Redesigning a minibinder against formate dehydrogenase

The target was formate dehydrogenase from Pseudomonadota, possibly a single domain of it.

Target sequence: MDNTLSNEQHAQIQAHIQAHQHVPGGLMPLLHAIQDDIGYVPEVVYPEIAKALALSVAEVHGVVTFYHHFRTHPIGKHVLQVCRAESCQSMGSEKMEAELKAKLGVDYHQTTADGSVTLLPVYCLGNCGCSPAVMLDDEVYGRMNTEKVTELIAEVCHG

Starting binder sequence: GLEEEVLRRVDEIAAENGEQYRSFAEVMKEAVRELFRRNGAAGISELDALRMLRLFRTHIEYAKYYGEPPSEDFVERFLRYMDAVRQ

Predicted structure:
């Protein structure tokens, strides 16, 4: 909703653009750096990216929106990452994924309506013996199910 | 024709980047075939072909960077992307 960048955020983005504008194949690392710093890739800067990399705005927009990884809106206060590695999927994580999406009212790369949780996939948490695994705000949890993840979210959002 | 050339170039690009990208090439070729099917050979320009190959190289770089498989809706996203960048 508020798509206005602060002066500091704009300066950070300009620094990333300058760092990548002469790098062959630099669009992908540029988008990564922006998202790491800002939390999403603001549409308002697509023209600046396009100009610096000699692309059209349509091409920049197309790449940013092509992949589920890139966010075009600010992320939620908390980030829940659900492991989608083959080992976790064989342990029933697909059912948990579907139930979590239904309970939270979002698909991957979306944020709950109240802005509290953004749901993301992850492909390796290094936790194969404790599947299904999730990460909430940089802490990894194993042997999860929908009920346990829901309780975890409620605990973190509450306190 | 142009379609066959694009399909061949997709395979070449994948081979240049490694054996693990063969499955990515197959998904991309499915998307290319669908674009040609929808538009007919006369409806796809050489510029469009270059755009498709640029996108595939971008897709390879994305896979290298994030290690993610092609999305289940890759073909739909590809068609939408091509609609947007063609005009």
């Amino acid at each position: 909703m508020d798509n206005t960048l602060s002066n500091e955020q704009h300066a950070q983005i300009q620094a990333h653009i300058q760092a990548h504008q002469h790098v062959p194949g630099g669009l992908m690392p540029l988008l990564h750096a922006i998202q790491d710093d800002i939390g999403y890739v603001p549409e308002v800067v697509y023209p600046e990216i396009a100009k610096a990399l000699a692309l059209s705005v349509a091409e920049v927009h197309g790449v940013v929106t092509f992949y589920h990884h890139f966010r075009t809106h600010p992320i939620g206060k908390h980030v829940l990452q659900v492991c989608r590695a083959e080992s976790c999927q064989s342990m029933g994580s697909e059912k948990m994924e579907a139930e979590l999406k239904a309970k939270l009212g979002v698909d991957y790369h979306q944020t709950t309506a109240d802005g509290s949780v953004t749901l993301l996939p992850v492909y390796c948490l290094g936790n194969c013996g404790c599947s299904p695994a999730v990460m909430l705000d940089d802490e990894v949890y194993g042997r999860m199910n929908t009920e346990k993840v829901t309780e975890l979210i409620a605990e973190v959002c509450h306190g | 024709g142009l379609e066959e050339e694009v399909l061949r170039r997709v395979d070449e690009i994948a081979a240049e980047n490694g054996e693990q990208y063969r499955s990515f090439a197959e998904v991309m070729k499915e998307a290319v075939r669908e674009l040609f099917r929808r538009n007919g050979a006369a409806g796809i320009s050489e510029l469009d072909a270059l755009r498709m190959l640029r996108l595939f190289r971008t897709h390879i770089e994305y896979a290298k960077y994030y290690g993610e498989p092609p999305s289940e809706d890759f073909v739909e996203r590809f068609l939408r992307y091509m609609d947007a960048v063609r005009q």

All structures and outcomes here were computed, so each verdict reflects a predicted interface rather than an assay.

Round 1 made the change Y65R in the starting binder, the first template, and the variant was predicted to bind far less tightly. Tyr65, in the binder's third helix, had rested against the target's Pro29 and His32. With arginine there, the complex could not be modelled reliably. A flexible, charged chain was probably a poor substitute for a flat ring against these two cyclic side chains.

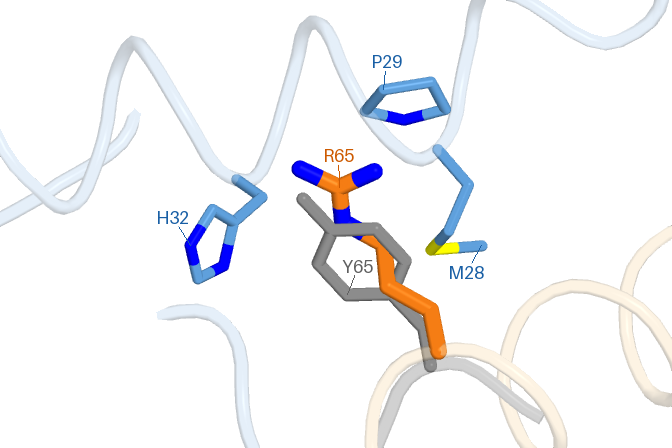
Y65R, laid onto the earlier pose beside target Met28, Pro29 and His32, with the old side chain gray, the new one orange and target residues blue. The close-ups each come from a single predicted structure, whose polar contacts are dashed; the discussion ignores those that don't recur across predictions.

In round 2, introducing R54E and Y62D gave much looser predicted binding. In helix 3, Arg54 had lain against the target's Leu55 and formed a salt bridge with its Glu59, while Tyr62 had nestled among target Met28, Tyr67, His69 and Phe70. No dependable pose emerged. Charge repulsion at Glu59 and a carboxylate in a largely nonpolar site were both plausible causes.

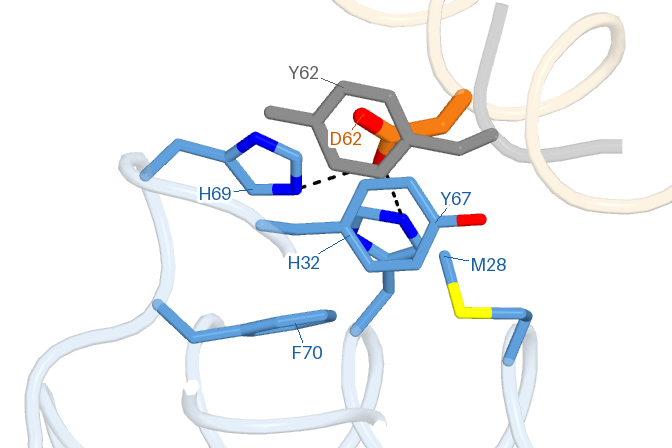
Y62D with target Met28, His32, Tyr67, His69 and Phe70.

In round 3, variant A84Q showed a gain in computed affinity. Ala84, in helix 4, had only grazed the target's Ala58. Glutamine also brushed target His61, Gly62 and Thr65, so the longer polar side chain may have helped by extending the edge of the interface, although its contacts were light. This variant became the template.

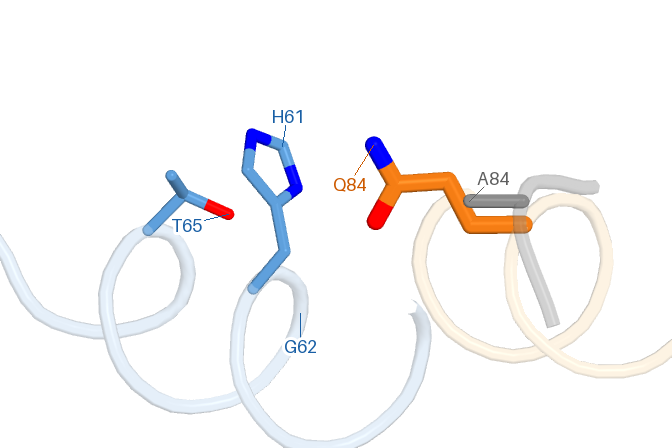
A84Q with target His61, Gly62 and Thr65.

Round 4 combined Y65R, F74I and R77M, leading to a large loss of predicted affinity. In helix 4, Phe74 and Arg77 had both leaned on the target's Phe66, and Arg77 had hydrogen-bonded to that residue's backbone and to target His68. Methionine could not donate those bonds, and the variant had no reliable pose. Since Y65R alone had done comparable harm, little could be concluded about the other two changes.

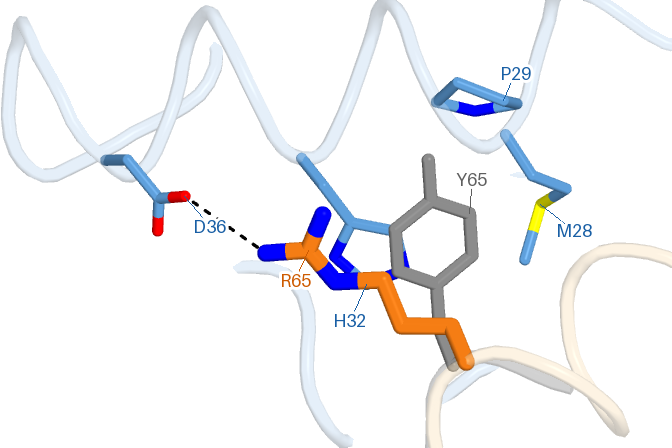
Y65R with target Met28, Pro29, His32 and Asp36.

With Y62F and Y66F in round 5, the binder's modelled hold on the target loosened. Each change removed a hydroxyl from a ring in helix 3. Phe62 kept the contacts with target Met28, Tyr67 and His69 but lost Phe70. The binder's Phe66 still lay against target His32 and His69 but could no longer hydrogen-bond to them. Either loss might have mattered.

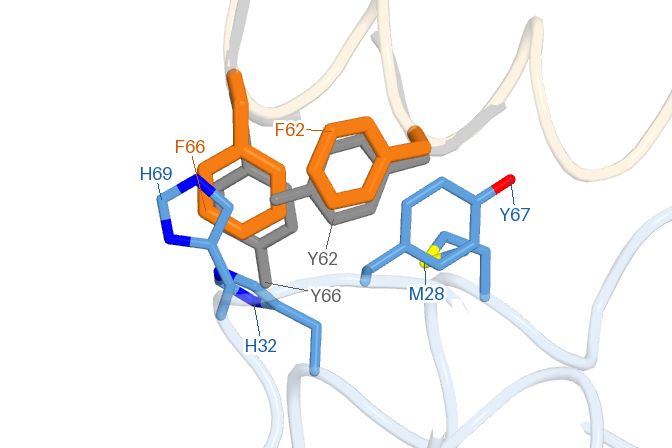
Y62F and Y66F, with the old binder laid onto the new pose, beside target Met28, His32, Tyr67 and His69.

In the models of round 6, the variant carrying E61L, Y62I and R77V bound far less favorably than the template and had no trustworthy pose. Glu61, in helix 3, had only skimmed the target's Gly25 and Met28, but the other changes removed the well-packed Tyr62 ring and the hydrogen bonds of Arg77. Isoleucine and valine are short, branched near the backbone and less suited to helices, so both reach and helix stability may have suffered.

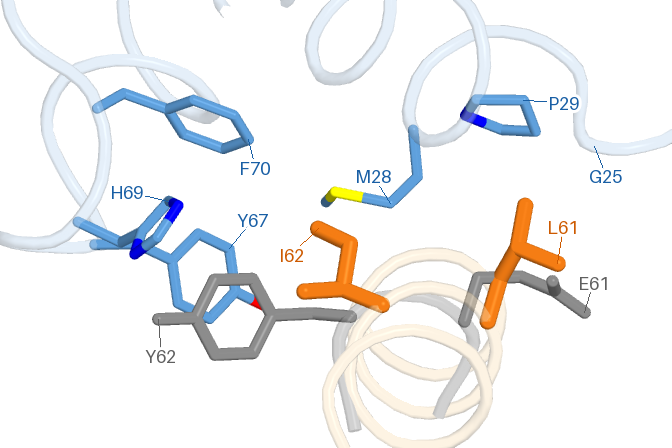
Y62I and E61L, laid onto the earlier pose, with target Gly25, Met28, Pro29, Tyr67, His69 and Phe70.

The R57Y variant of round 7 was expected to bind less tightly than the template. Neither arginine nor tyrosine at this helix 3 position touched the target consistently, so the contacts did not explain the result.

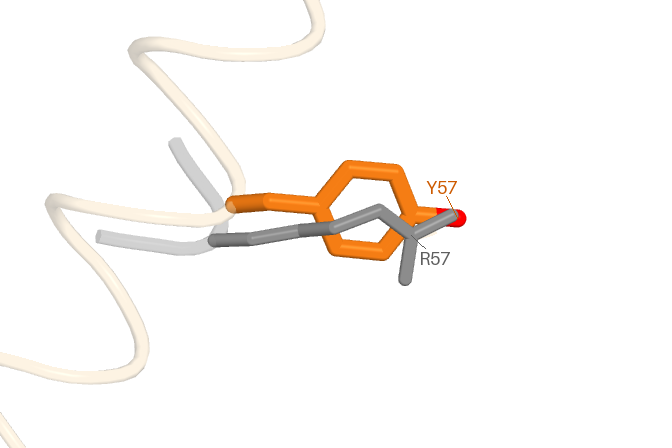
R57Y, with no target residue close enough to be drawn.

Introducing L55F and Y66F in round 8 gave tighter predicted binding. In helix 3, Phe55 took over the leucine's contact with the target's Phe66, offering one aromatic ring to another. The binder's own Phe66 gave up the hydrogen bonds to target His32 and His69, but stayed against both and added Phe70. Elsewhere, binder Tyr81 lost contact with target Phe66. Better nonpolar packing may have outweighed the losses, though neither change could be credited alone. Both entered the template.

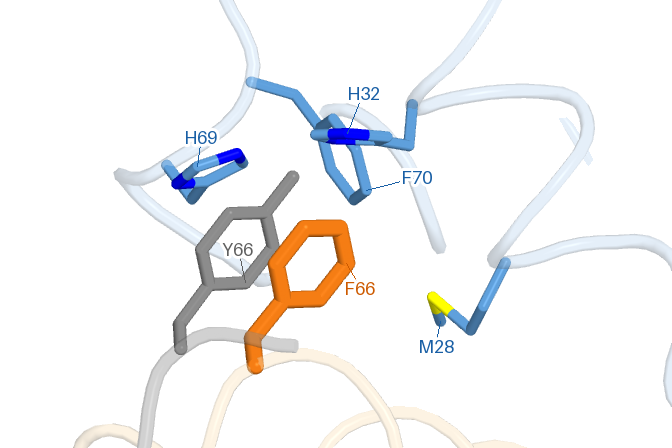
Y66F with target Met28, His32, His69 and Phe70.

In round 9, the variant with R57Y, F66Y and R77K showed a gain in computed affinity. This time Tyr57 settled against Pro24 in a target loop. The restored Tyr66 recovered its hydrogen bond to target His32 and let go of Phe70. Lys77 kept the packing and backbone hydrogen bond at target Phe66 but no longer reached His68.

The neighbors shifted too. Binder Phe55, Thr58 and Glu61 gained contacts with target Val63, Met28 and Pro29, respectively. Binder Tyr62 lost Phe70, Tyr65 lost Pro29, and Gln84 lost a hydrogen bond it had by then formed with target His61. The pattern suggested a small reseating of helix 3, and all three changes were carried forward.

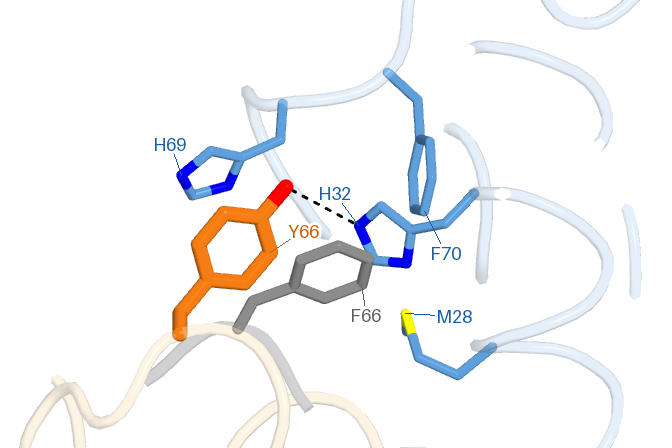
F66Y with target Met28, His32, His69 and Phe70.

Round 10 tested K77A, which led to a large loss of predicted affinity. Lys77 had laid its chain against the target's Phe66 and donated a hydrogen bond to its backbone. Alanine was too short for the first role and had no side-chain donor for the second, and no reliable pose was found. This single change suggested that the position needed a long, basic side chain.

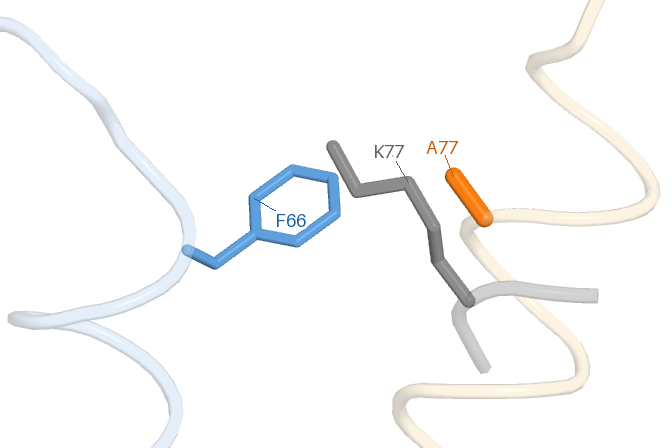
K77A with target Phe66.

With Y57R in round 11, the modelled hold on the target loosened. Arginine made no lasting contact where Tyr57 had met the target's Pro24, and binder Glu61 also slipped off target Pro29. Tyrosine therefore contributed in this template, although it had hurt in round 7. Its value seemed to depend on whether the surrounding interface brought the ring within reach of the proline.

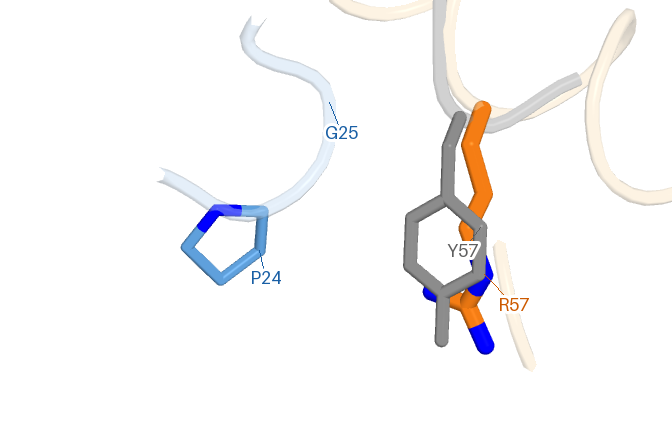
Y57R with target Pro24 and Gly25.

In the models of round 12, the variant with F55M and K77P bound far less favorably. Met55 still touched the target's Phe66 but exchanged Val63 for Tyr67. Pro77 also touched Phe66 but lost the backbone hydrogen bond, and proline may have distorted helix 4. Binder Arg54, Tyr57 and Thr58 lost their contacts with target Leu55, Pro24 and Met28, respectively, so the disturbance spread beyond the two changed sites.

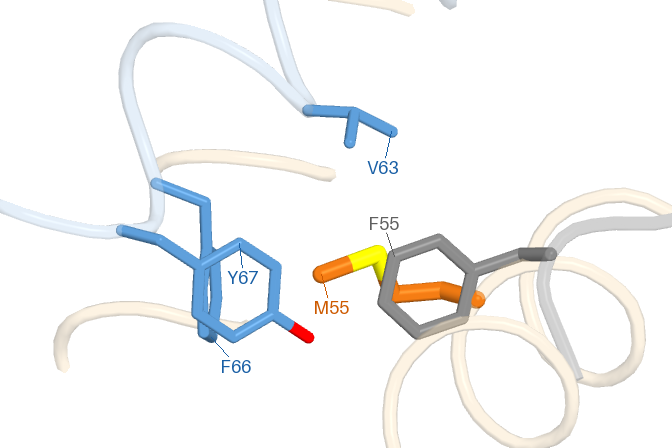
F55M with target Val63, Phe66 and Tyr67.

The Y62F variant of round 13 was predicted to bind far less tightly than the template. Phe62 met the same target residues as the tyrosine, Met28, Tyr67 and His69, and the only contact lost was between binder Phe55 and target Val63. No hydrogen bond had been seen for the hydroxyl, so the contacts did not account for so large an effect. The preference for tyrosine was nevertheless consistent with round 5.

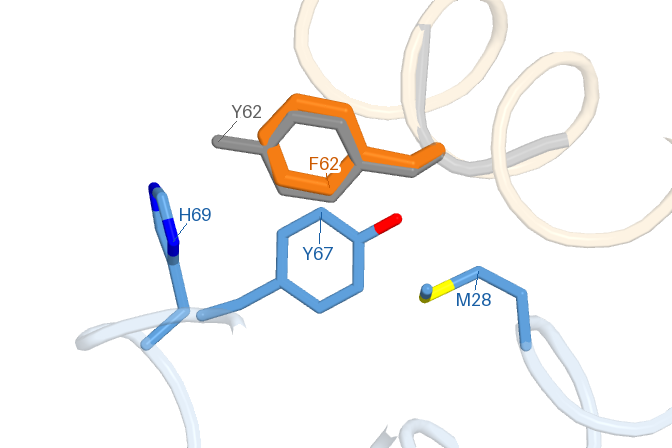
Y62F with target Met28, Tyr67 and His69.

Introducing H59P, E61R and Y81H in round 14 gave much looser predicted binding. In helix 3, His59 had hydrogen-bonded to the target's Tyr67, and Glu61 had lain across target Gly25, Met28 and Pro29. In helix 4, Tyr81 was again covering target Gly62 and Phe66. The variant could not be placed with confidence. A proline within the main binding helix was a likely cause, but the charge reversal and the smaller, more polar ring could also have contributed.

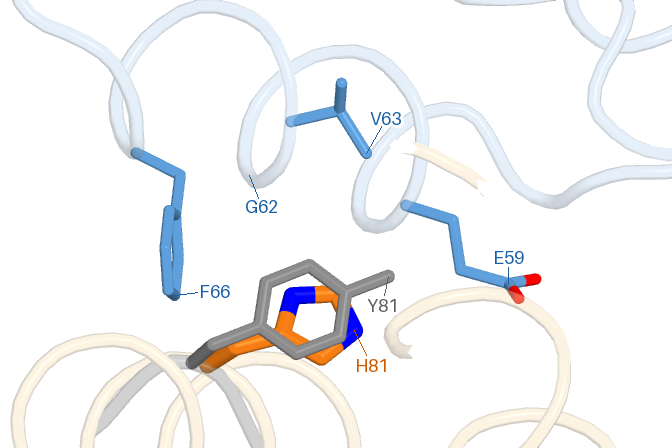
Y81H, laid onto the earlier pose, with target Glu59, Gly62, Val63 and Phe66.

In round 15, the variant with G43S, Y57R and T58N showed a large loss of computed affinity. Binder position 43, in a loop, made no steady target contact with either residue, and Arg57 again missed the target's Pro24. Thr58 had fitted against target Met28 and Val63, whereas the more polar asparagine met Leu27 instead. Binder Phe55 lost Val63, Glu61 lost Pro29, and Tyr66 lost its hydrogen bond to His32. The drop exceeded that of Y57R alone, which pointed toward T58N without isolating it.

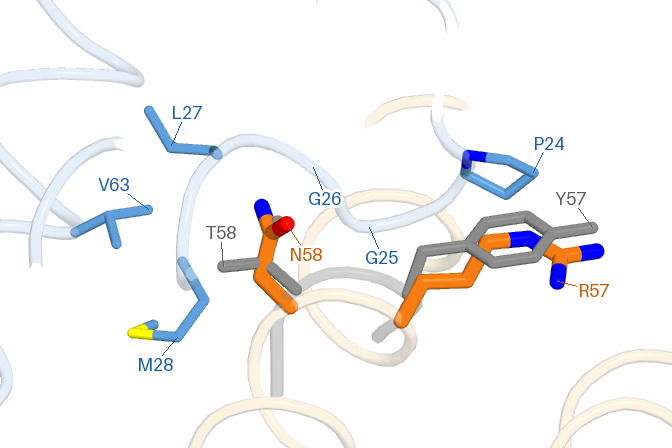
T58N and Y57R with target Pro24, Gly25, Leu27, Met28 and Val63.

Round 16 paired F55H with F78R, leading to a large loss of predicted affinity and no dependable pose. Binder Phe55 had covered the target's Val63 and Phe66, and Phe78, in helix 4, had lightly touched that same phenylalanine. Placing a polar ring and a charge beside this hydrophobic patch probably weakened the packing, and Arg78 may also have unsettled the binder's fold.

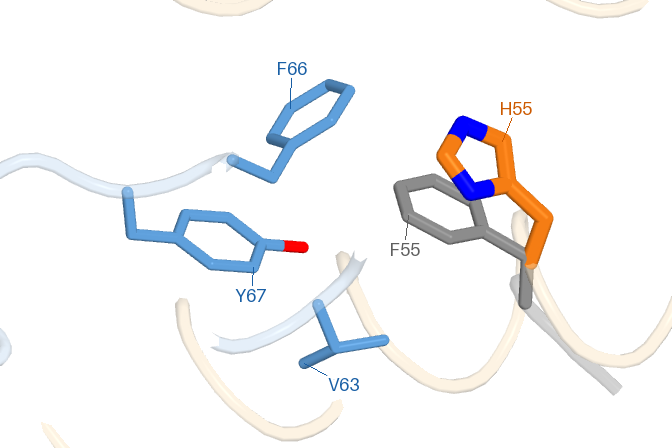
F55H, laid onto the earlier pose, with target Val63, Phe66 and Tyr67.

The best design was the template from round 9, which differed from the start by L55F, R57Y, R77K and A84Q. Its interface was modelled with confidence, and it was predicted to bind far better than the starting binder.

Final binder sequence: GLEEEVLRRVDEIAAENGEQYRSFAEVMKEAVRELFRRNGAAGISELDALRMLRFFYTHIEYAKYYGEPPSEDFVEKFLRYMDQVRQ

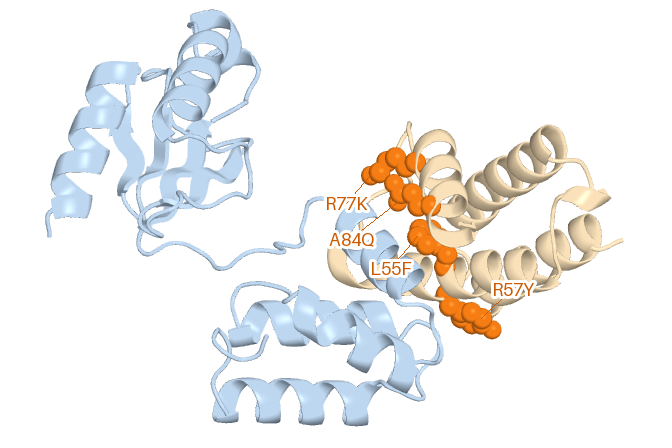
The whole final complex, with the target pale blue, the binder pale orange and the side chains that differ from the start as orange spheres.

Overall, the predictions favored a binder that surrounded the target's Phe66 with aromatic side chains at positions 55, 74 and 81, and reached its backbone with lysine or arginine at 77. Along helix 3 they favored tyrosine at 62 against target Met28, Tyr67 and His69, a ring at 65 against His32, and tyrosine at 57 provided it could reach Pro24. Position 66 carried either tyrosine or phenylalanine in improved designs. Glutamine was preferred to alanine at 84. The best design also retained Arg54 opposite target Glu59, Thr58 against Met28 and Val63, His59 bonded to Tyr67, Glu61 beside Pro29 and Val85 against Ala58, though none of these was tested alone.

The changes to avoid, on these predictions, were removing the hydroxyl of Tyr62, putting arginine at 65 and shortening position 77 to alanine. Prolines in the binding helices and polar or charged replacements at the nonpolar contacts were also disfavored, although that evidence came from combined changes.